# Editing a minibinder against CEMIP2

On the GG-type lectin domain of human CEMIP2, a cell surface hyaluronidase, a short helix displays two phenylalanines among glutamates and arginines. With an acidic strand and a loop beside it, this is the surface covered by our binder, a two-helix design of 65 residues.

Target sequence: GSYTFEKDFSRGLNVRVIDQDTAKILESERFDTHEYRNESRRLQEFLRFQDPGRIVAIAVGDSAAKSLLQGTIQMIQERLGSELIQGLGYRQAWALVGVIDGGSTSCNESVRNYENHSSGGKALAQREFYTVDGQKFSVTAYSEWIEGVSLSGFRVEV

Starting binder: QSKLSKAERDEIAYLIKAYKLLVKMLKRRLKNAKSSGGASAATIARIEARIKEYEAEIEKYKAMQ

All structures and binding effects here are computed estimates, still to be confirmed by experiment. Each mutant is compared with the parent, the best design so far.

## Tyr14→Asn

Tyr14 sits in the binder's first helix, with no assignable contacts because the starting design has no reliable pose. With asparagine, the mutant ranks far higher and becomes the parent. Asn14 makes no lasting contact with the target, so the benefit may come from removing an obstructive ring.

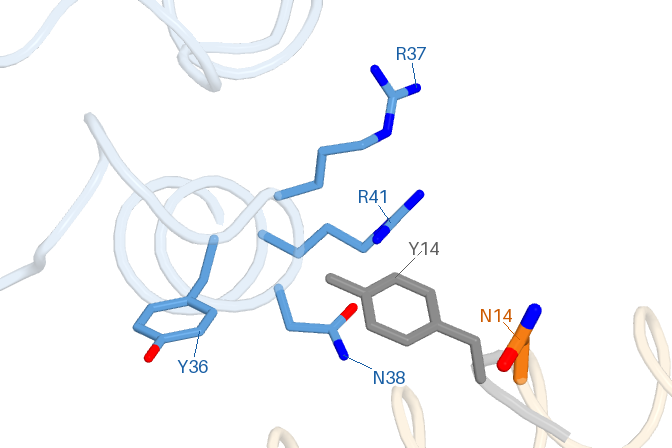
Tyr14→Asn, with the old side chain gray, the new one orange, and target Tyr36, Arg37, Asn38 and Arg41 blue. These views use one predicted model apiece and draw its polar contacts as dashes; the discussion ignores those that don't recur across predictions.

## Thr43→Lys

In the second helix, Thr43 hydrogen-bonds to target Asp51. The lysine mutant ranks far lower. It has no dependable pose, suggesting that a longer, charged side chain cannot stand in for threonine in this parent.

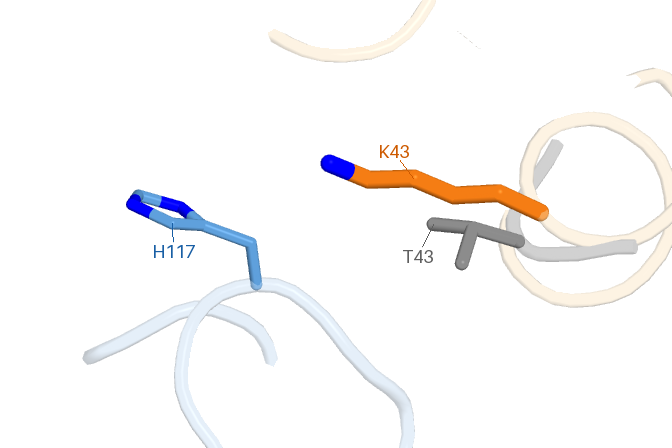
Thr43→Lys and target His117, with the old binder overlaid on the new pose.

## Ala18→His

Ala18, in the first helix, just grazes target Asn38 and Arg41. Histidine here ranks far lower, and the binder's placement becomes uncertain. There may be too little room for a ring.

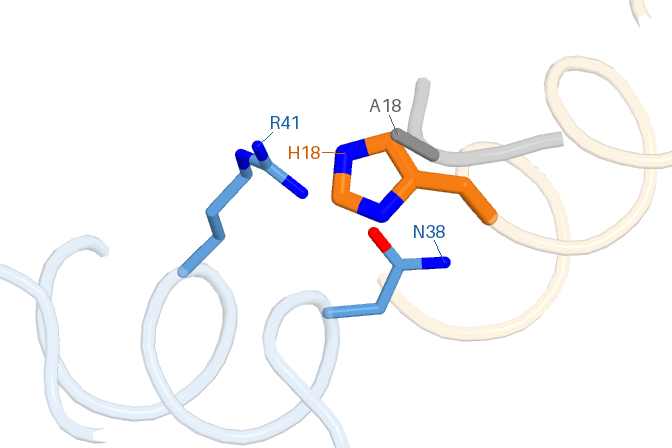
Ala18→His with target Asn38 and Arg41.

## Tyr54→Trp

From the second helix, Tyr54 hydrogen-bonds to target Glu45. This mutant ranks far below the parent and lacks a convincing pose. The bulkier indole probably cannot offer its hydrogen-bond donor in the same geometry.

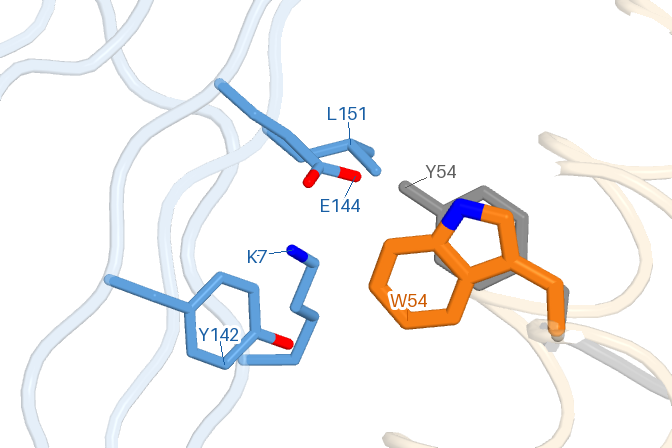
Tyr54→Trp and target Lys7, Tyr142, Glu144 and Leu151, with the old binder overlaid on the new pose.

## Ile47→Tyr

Ile47, in the second helix, rests against target Phe49. With tyrosine, the design ranks far lower. No clear binding mode emerges, perhaps because the larger, more polar side chain disrupts a snug hydrophobic contact.

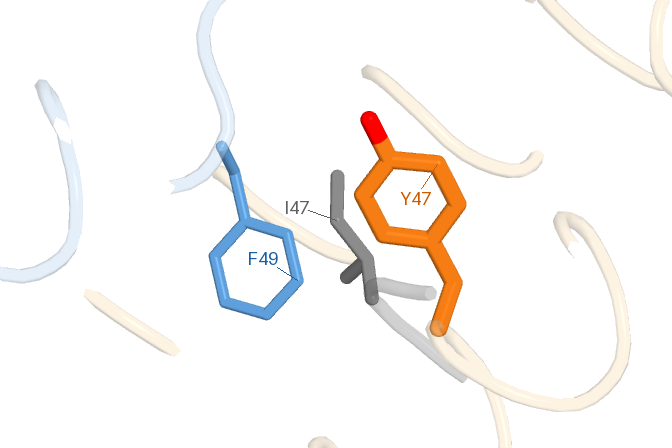
Ile47→Tyr with target Phe49.

## Arg29→Phe

Arg29, in the first helix, forms a salt bridge with target Glu27, hydrogen-bonds to the backbone of Phe46 and Phe49, and leans on Phe46. The mutant ranks far lower, with no reliable pose. This parent seems to depend on polar links that phenylalanine cannot make.

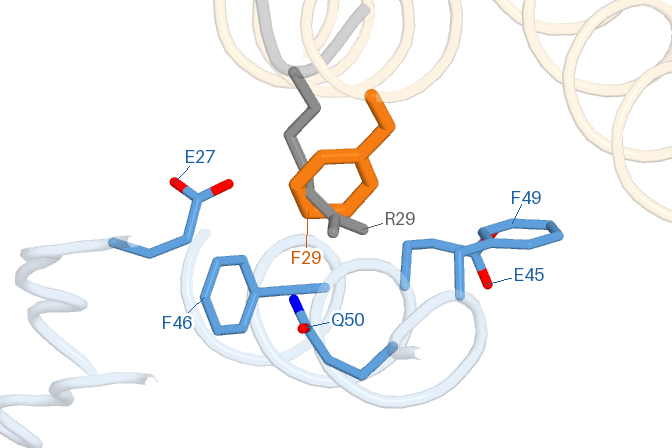
Arg29→Phe with target Glu27, Phe46 and Phe49.

## Gly38→Tyr

Gly38, in the binder's loop, hydrogen-bonds through its backbone to target Arg54. Tyrosine ranks lower. It keeps that bond, touches target Leu26 and Glu27, and hydrogen-bonds to Glu27, but binder Met25 loses contact with target Phe46. Gains at the rim may not repay lost packing at the center.

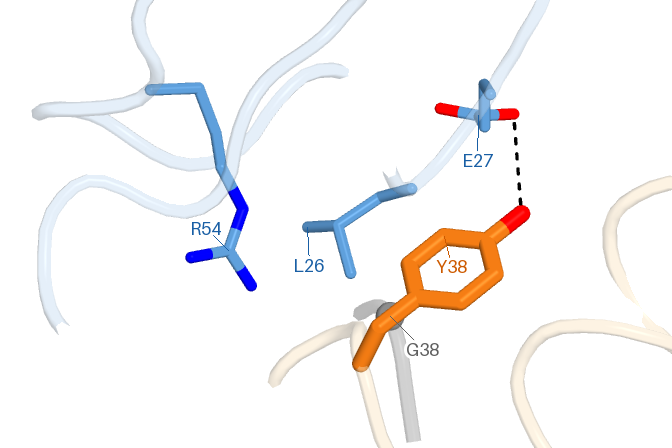
Gly38→Tyr with target Leu26, Glu27 and Arg54.

## Arg29→Phe, Gly38→Ser and Arg46→Asp

In the parent, Arg29 links to target Glu27, Phe46 and Phe49, Gly38 bonds to target Arg54, and Arg46, in the second helix, lies against target Phe49. The triple mutant ranks far higher, and all three edits carry forward.

Phe29 nestles against both target phenylalanines, Asp46 still touches Phe49, and Ser38 has no stable contact. Binder Ala18 and Tyr19 now reach target Asn38, and binder Leu21 reaches Arg42. Binder Arg28 no longer crowds the like-charged target Arg42, while binder Ser40 gives up its bonds to Asp51.

Since Arg29→Phe alone ranks far lower, its companions may let the binder settle where aromatic packing pays off. Their separate contributions are unknown.

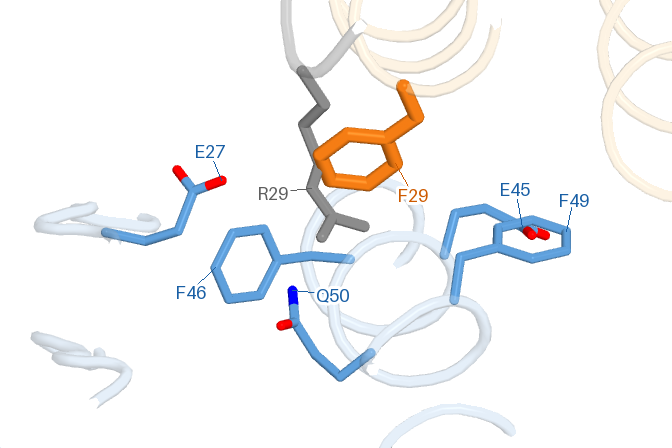
Arg29→Phe in the triple mutant, with target Glu27, Phe46 and Phe49.

## Arg50→Tyr

Arg50, in the second helix, forms a salt bridge with target Glu45, touches Phe49 and sits near the like-charged Arg48. The edit leaves the design ranking lower. Tyrosine contacts all three and hydrogen-bonds to Arg48, but apparently this does not make up for the salt bridge here.

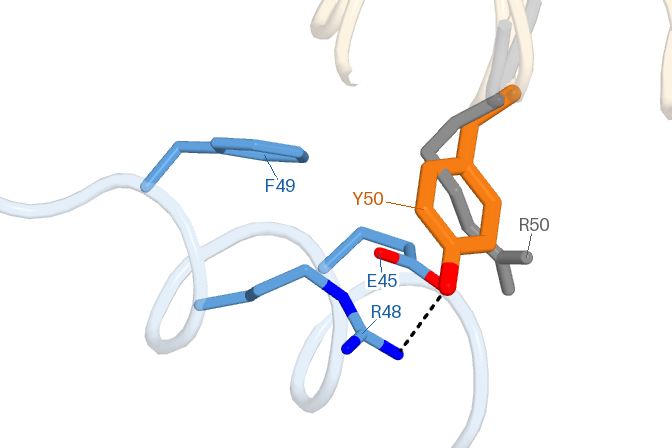
Arg50→Tyr with target Glu45, Arg48 and Phe49.

## Phe29→Arg

This reversion removes the binder ring lying against target Phe46 and Phe49. It ranks far lower, and the pose becomes unreliable. Phe29 therefore matters alongside Ser38 and Asp46, probably as a hydrophobic anchor.

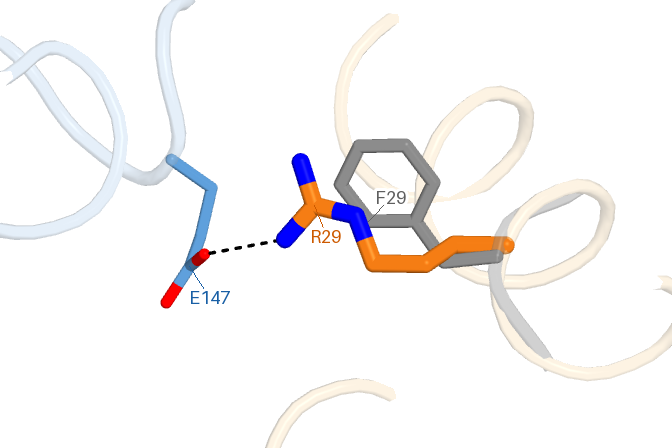
Phe29→Arg and target Glu147, with the old binder overlaid on the new pose.

## Thr43→Lys

In the current parent, Thr43 has no persistent partner on the target. Lysine ranks slightly higher and is kept. It forms a salt bridge with target Asp51, touches Phe49 and bonds to that residue's backbone, while binder Arg50 gains packing against Glu45. Unlike before, the edit has no threonine hydrogen bond to sacrifice, which may explain the reversal.

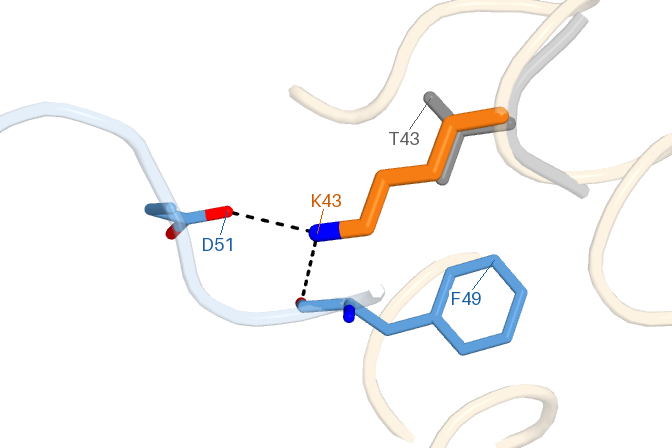
Thr43→Lys with target Phe49 and Asp51.

## Glu11→Gln, Arg50→Tyr and Ala56→Gly

Glu11 in the first helix and Ala56 in the second lack lasting target contacts, whereas Arg50 pairs with target Glu45 and touches Phe49, near Arg48. The mutant ranks about level with the parent, which stays.

Tyr50 repeats its earlier contacts, and Gln11 and Gly56 make none. Binder Tyr54 reaches target Arg41, but Leu21 lets go of target Arg42 and Lys43 of target Phe49. These shifts do not clearly explain why Tyr50 is tolerated this time.

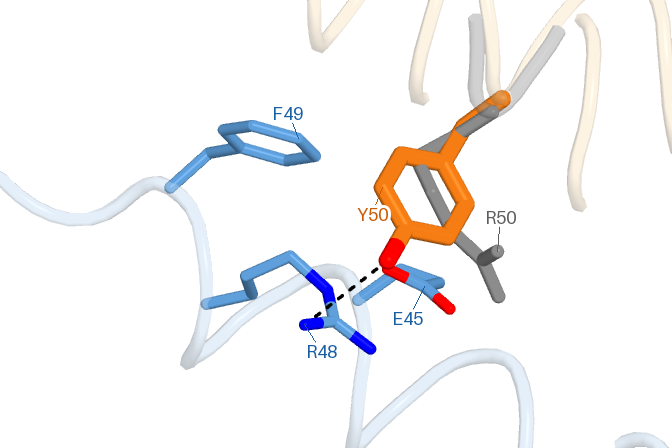
Arg50→Tyr in the triple mutant, with target Glu45, Arg48 and Phe49.

## Leu21→Gly

Leu21, in the first helix, leans against target Arg42. The ranking hardly moves, and the edit is not kept. Glycine loses that contact, and binder Lys43 stops packing against target Phe49, so both interactions seem dispensable.

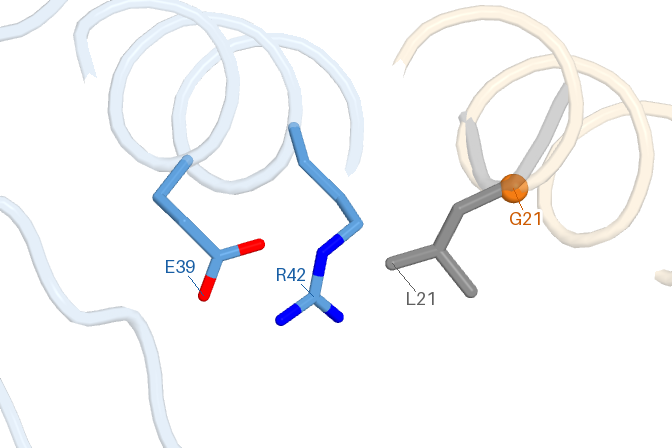
Leu21→Gly with target Glu39 and Arg42.

## Leu21→Ser, Leu22→Ile and Lys43→Thr

Leu21 touches target Arg42, its neighbor Leu22 touches Arg41 and Arg42, and Lys43 engages target Phe49 and Asp51. Together the edits rank about the same, leaving the parent in place.

Ser21 only brushes Arg42, Ile22 keeps both arginine contacts, and Thr43 disengages. Binder Tyr19 and Tyr54 gain contact with target Arg41, while Arg50 loses target Phe49. Small gains and losses may cancel.

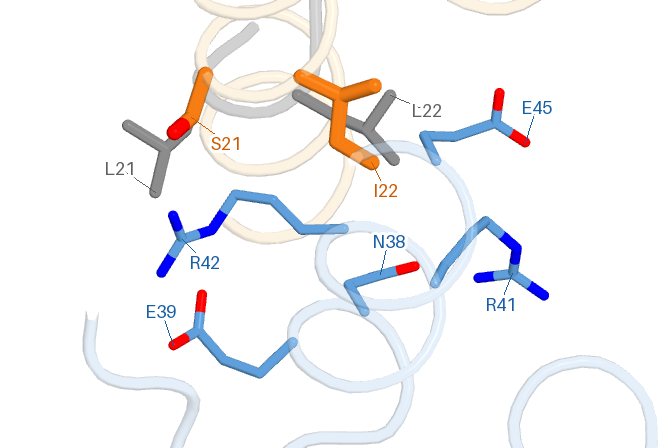
Leu22→Ile and Leu21→Ser with target Asn38, Glu39, Arg41, Arg42 and Glu45.

## Met25→Thr

From the first helix, Met25 spans target Arg42, Glu45 and Phe46. The threonine mutant ranks far lower. Thr25 reaches only Phe46, and although binder Asn14 and Phe29 gain contacts, Tyr19, Leu22 and Lys43 each lose one. A short, branched side chain probably cannot fill the space that flexible methionine occupies.

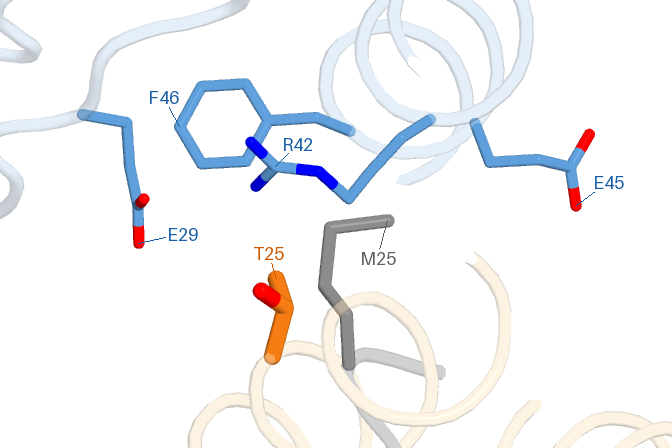
Met25→Thr with target Glu29, Arg42, Glu45 and Phe46.

## Tyr54→His

Binder Tyr54 both hydrogen-bonds to target Glu45 and rests against it. Histidine ranks slightly higher, giving a new parent. It keeps the hydrogen bond, while binder Tyr19, Leu26 and Arg50 gain packing against target Arg41, Glu45 and Arg48 respectively, and Lys43 leaves target Phe49. A smaller ring may let the helices settle closer, which also fits the tryptophan result.

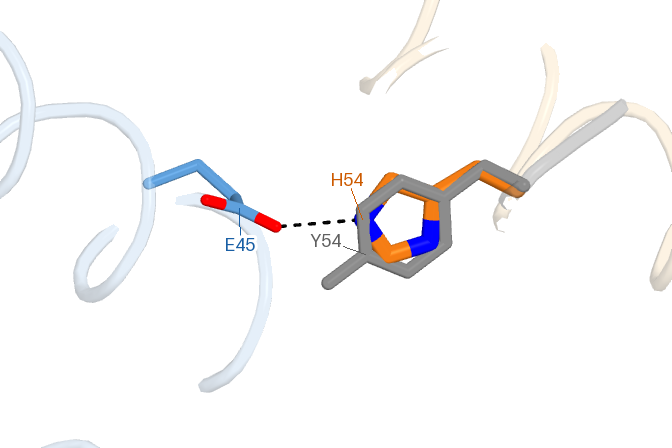
Tyr54→His with target Glu45.

## Glu11→Gln

Binder Glu11 has no stable contact with the target. Removing its charge leaves the ranking essentially unchanged, so the parent is retained. Gln11 finds no partner either, suggesting that this charge matters little.

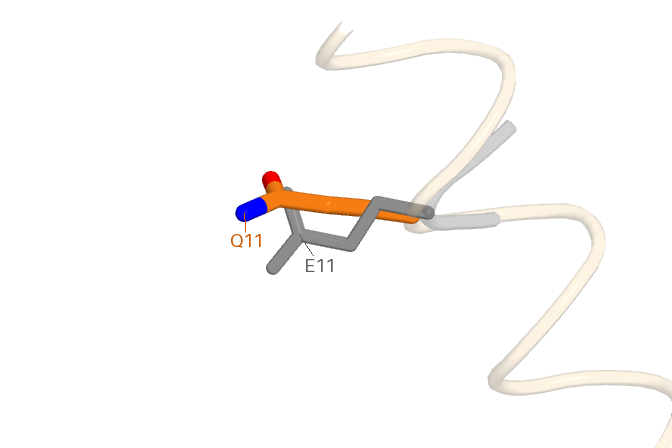
Glu11→Gln, with no target residue near enough to draw.

## The final design

The best design carries Tyr14→Asn, Arg29→Phe, Gly38→Ser, Thr43→Lys, Arg46→Asp and Tyr54→His. It ranks far higher than the start, and its interface is predicted with confidence.

Final sequence: QSKLSKAERDEIANLIKAYKLLVKMLKRFLKNAKSSGSASAAKIADIEARIKEHEAEIEKYKAMQ

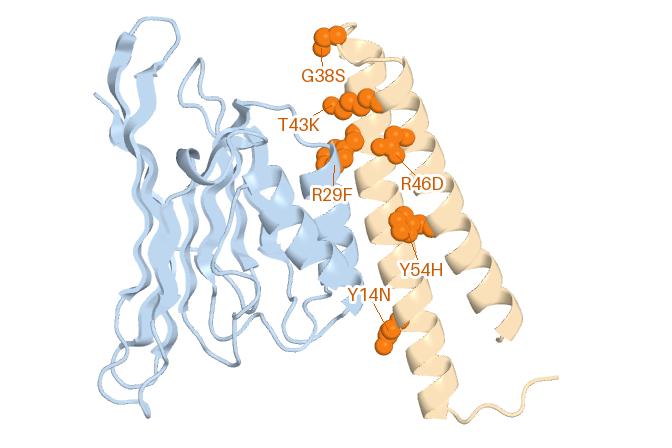
The final complex, with the target pale blue, the binder pale orange, and side chains that differ from the start as orange spheres.

## What this target wants

The predictions favor a hydrophobic center over target Phe46 and Phe49: a long, flexible Met25, a compact Ile47 and an aromatic Phe29, the last favored in company with Ser38 and Asp46. Nearby, leucine or isoleucine at binder position 22 covers target Arg41 and Arg42.

Around that center, they favor complementary polar groups. Binder Arg50 and His54 engage target Glu45, and Lys43 adds a small predicted benefit beside target Asp51. The final model also pairs binder Arg28 with target Glu27 and Glu29, and binder Asp46 with target Arg48, though neither is tested alone. Binder positions 11 and 21 appear tolerant.

The predictions disfavor tyrosine at binder positions 14, 38 and 47, histidine at 18, tryptophan at 54 and threonine at 25. They also depend on context: at positions 29 and 43, the same edit ranks lower in one setting and belongs to the best design in another.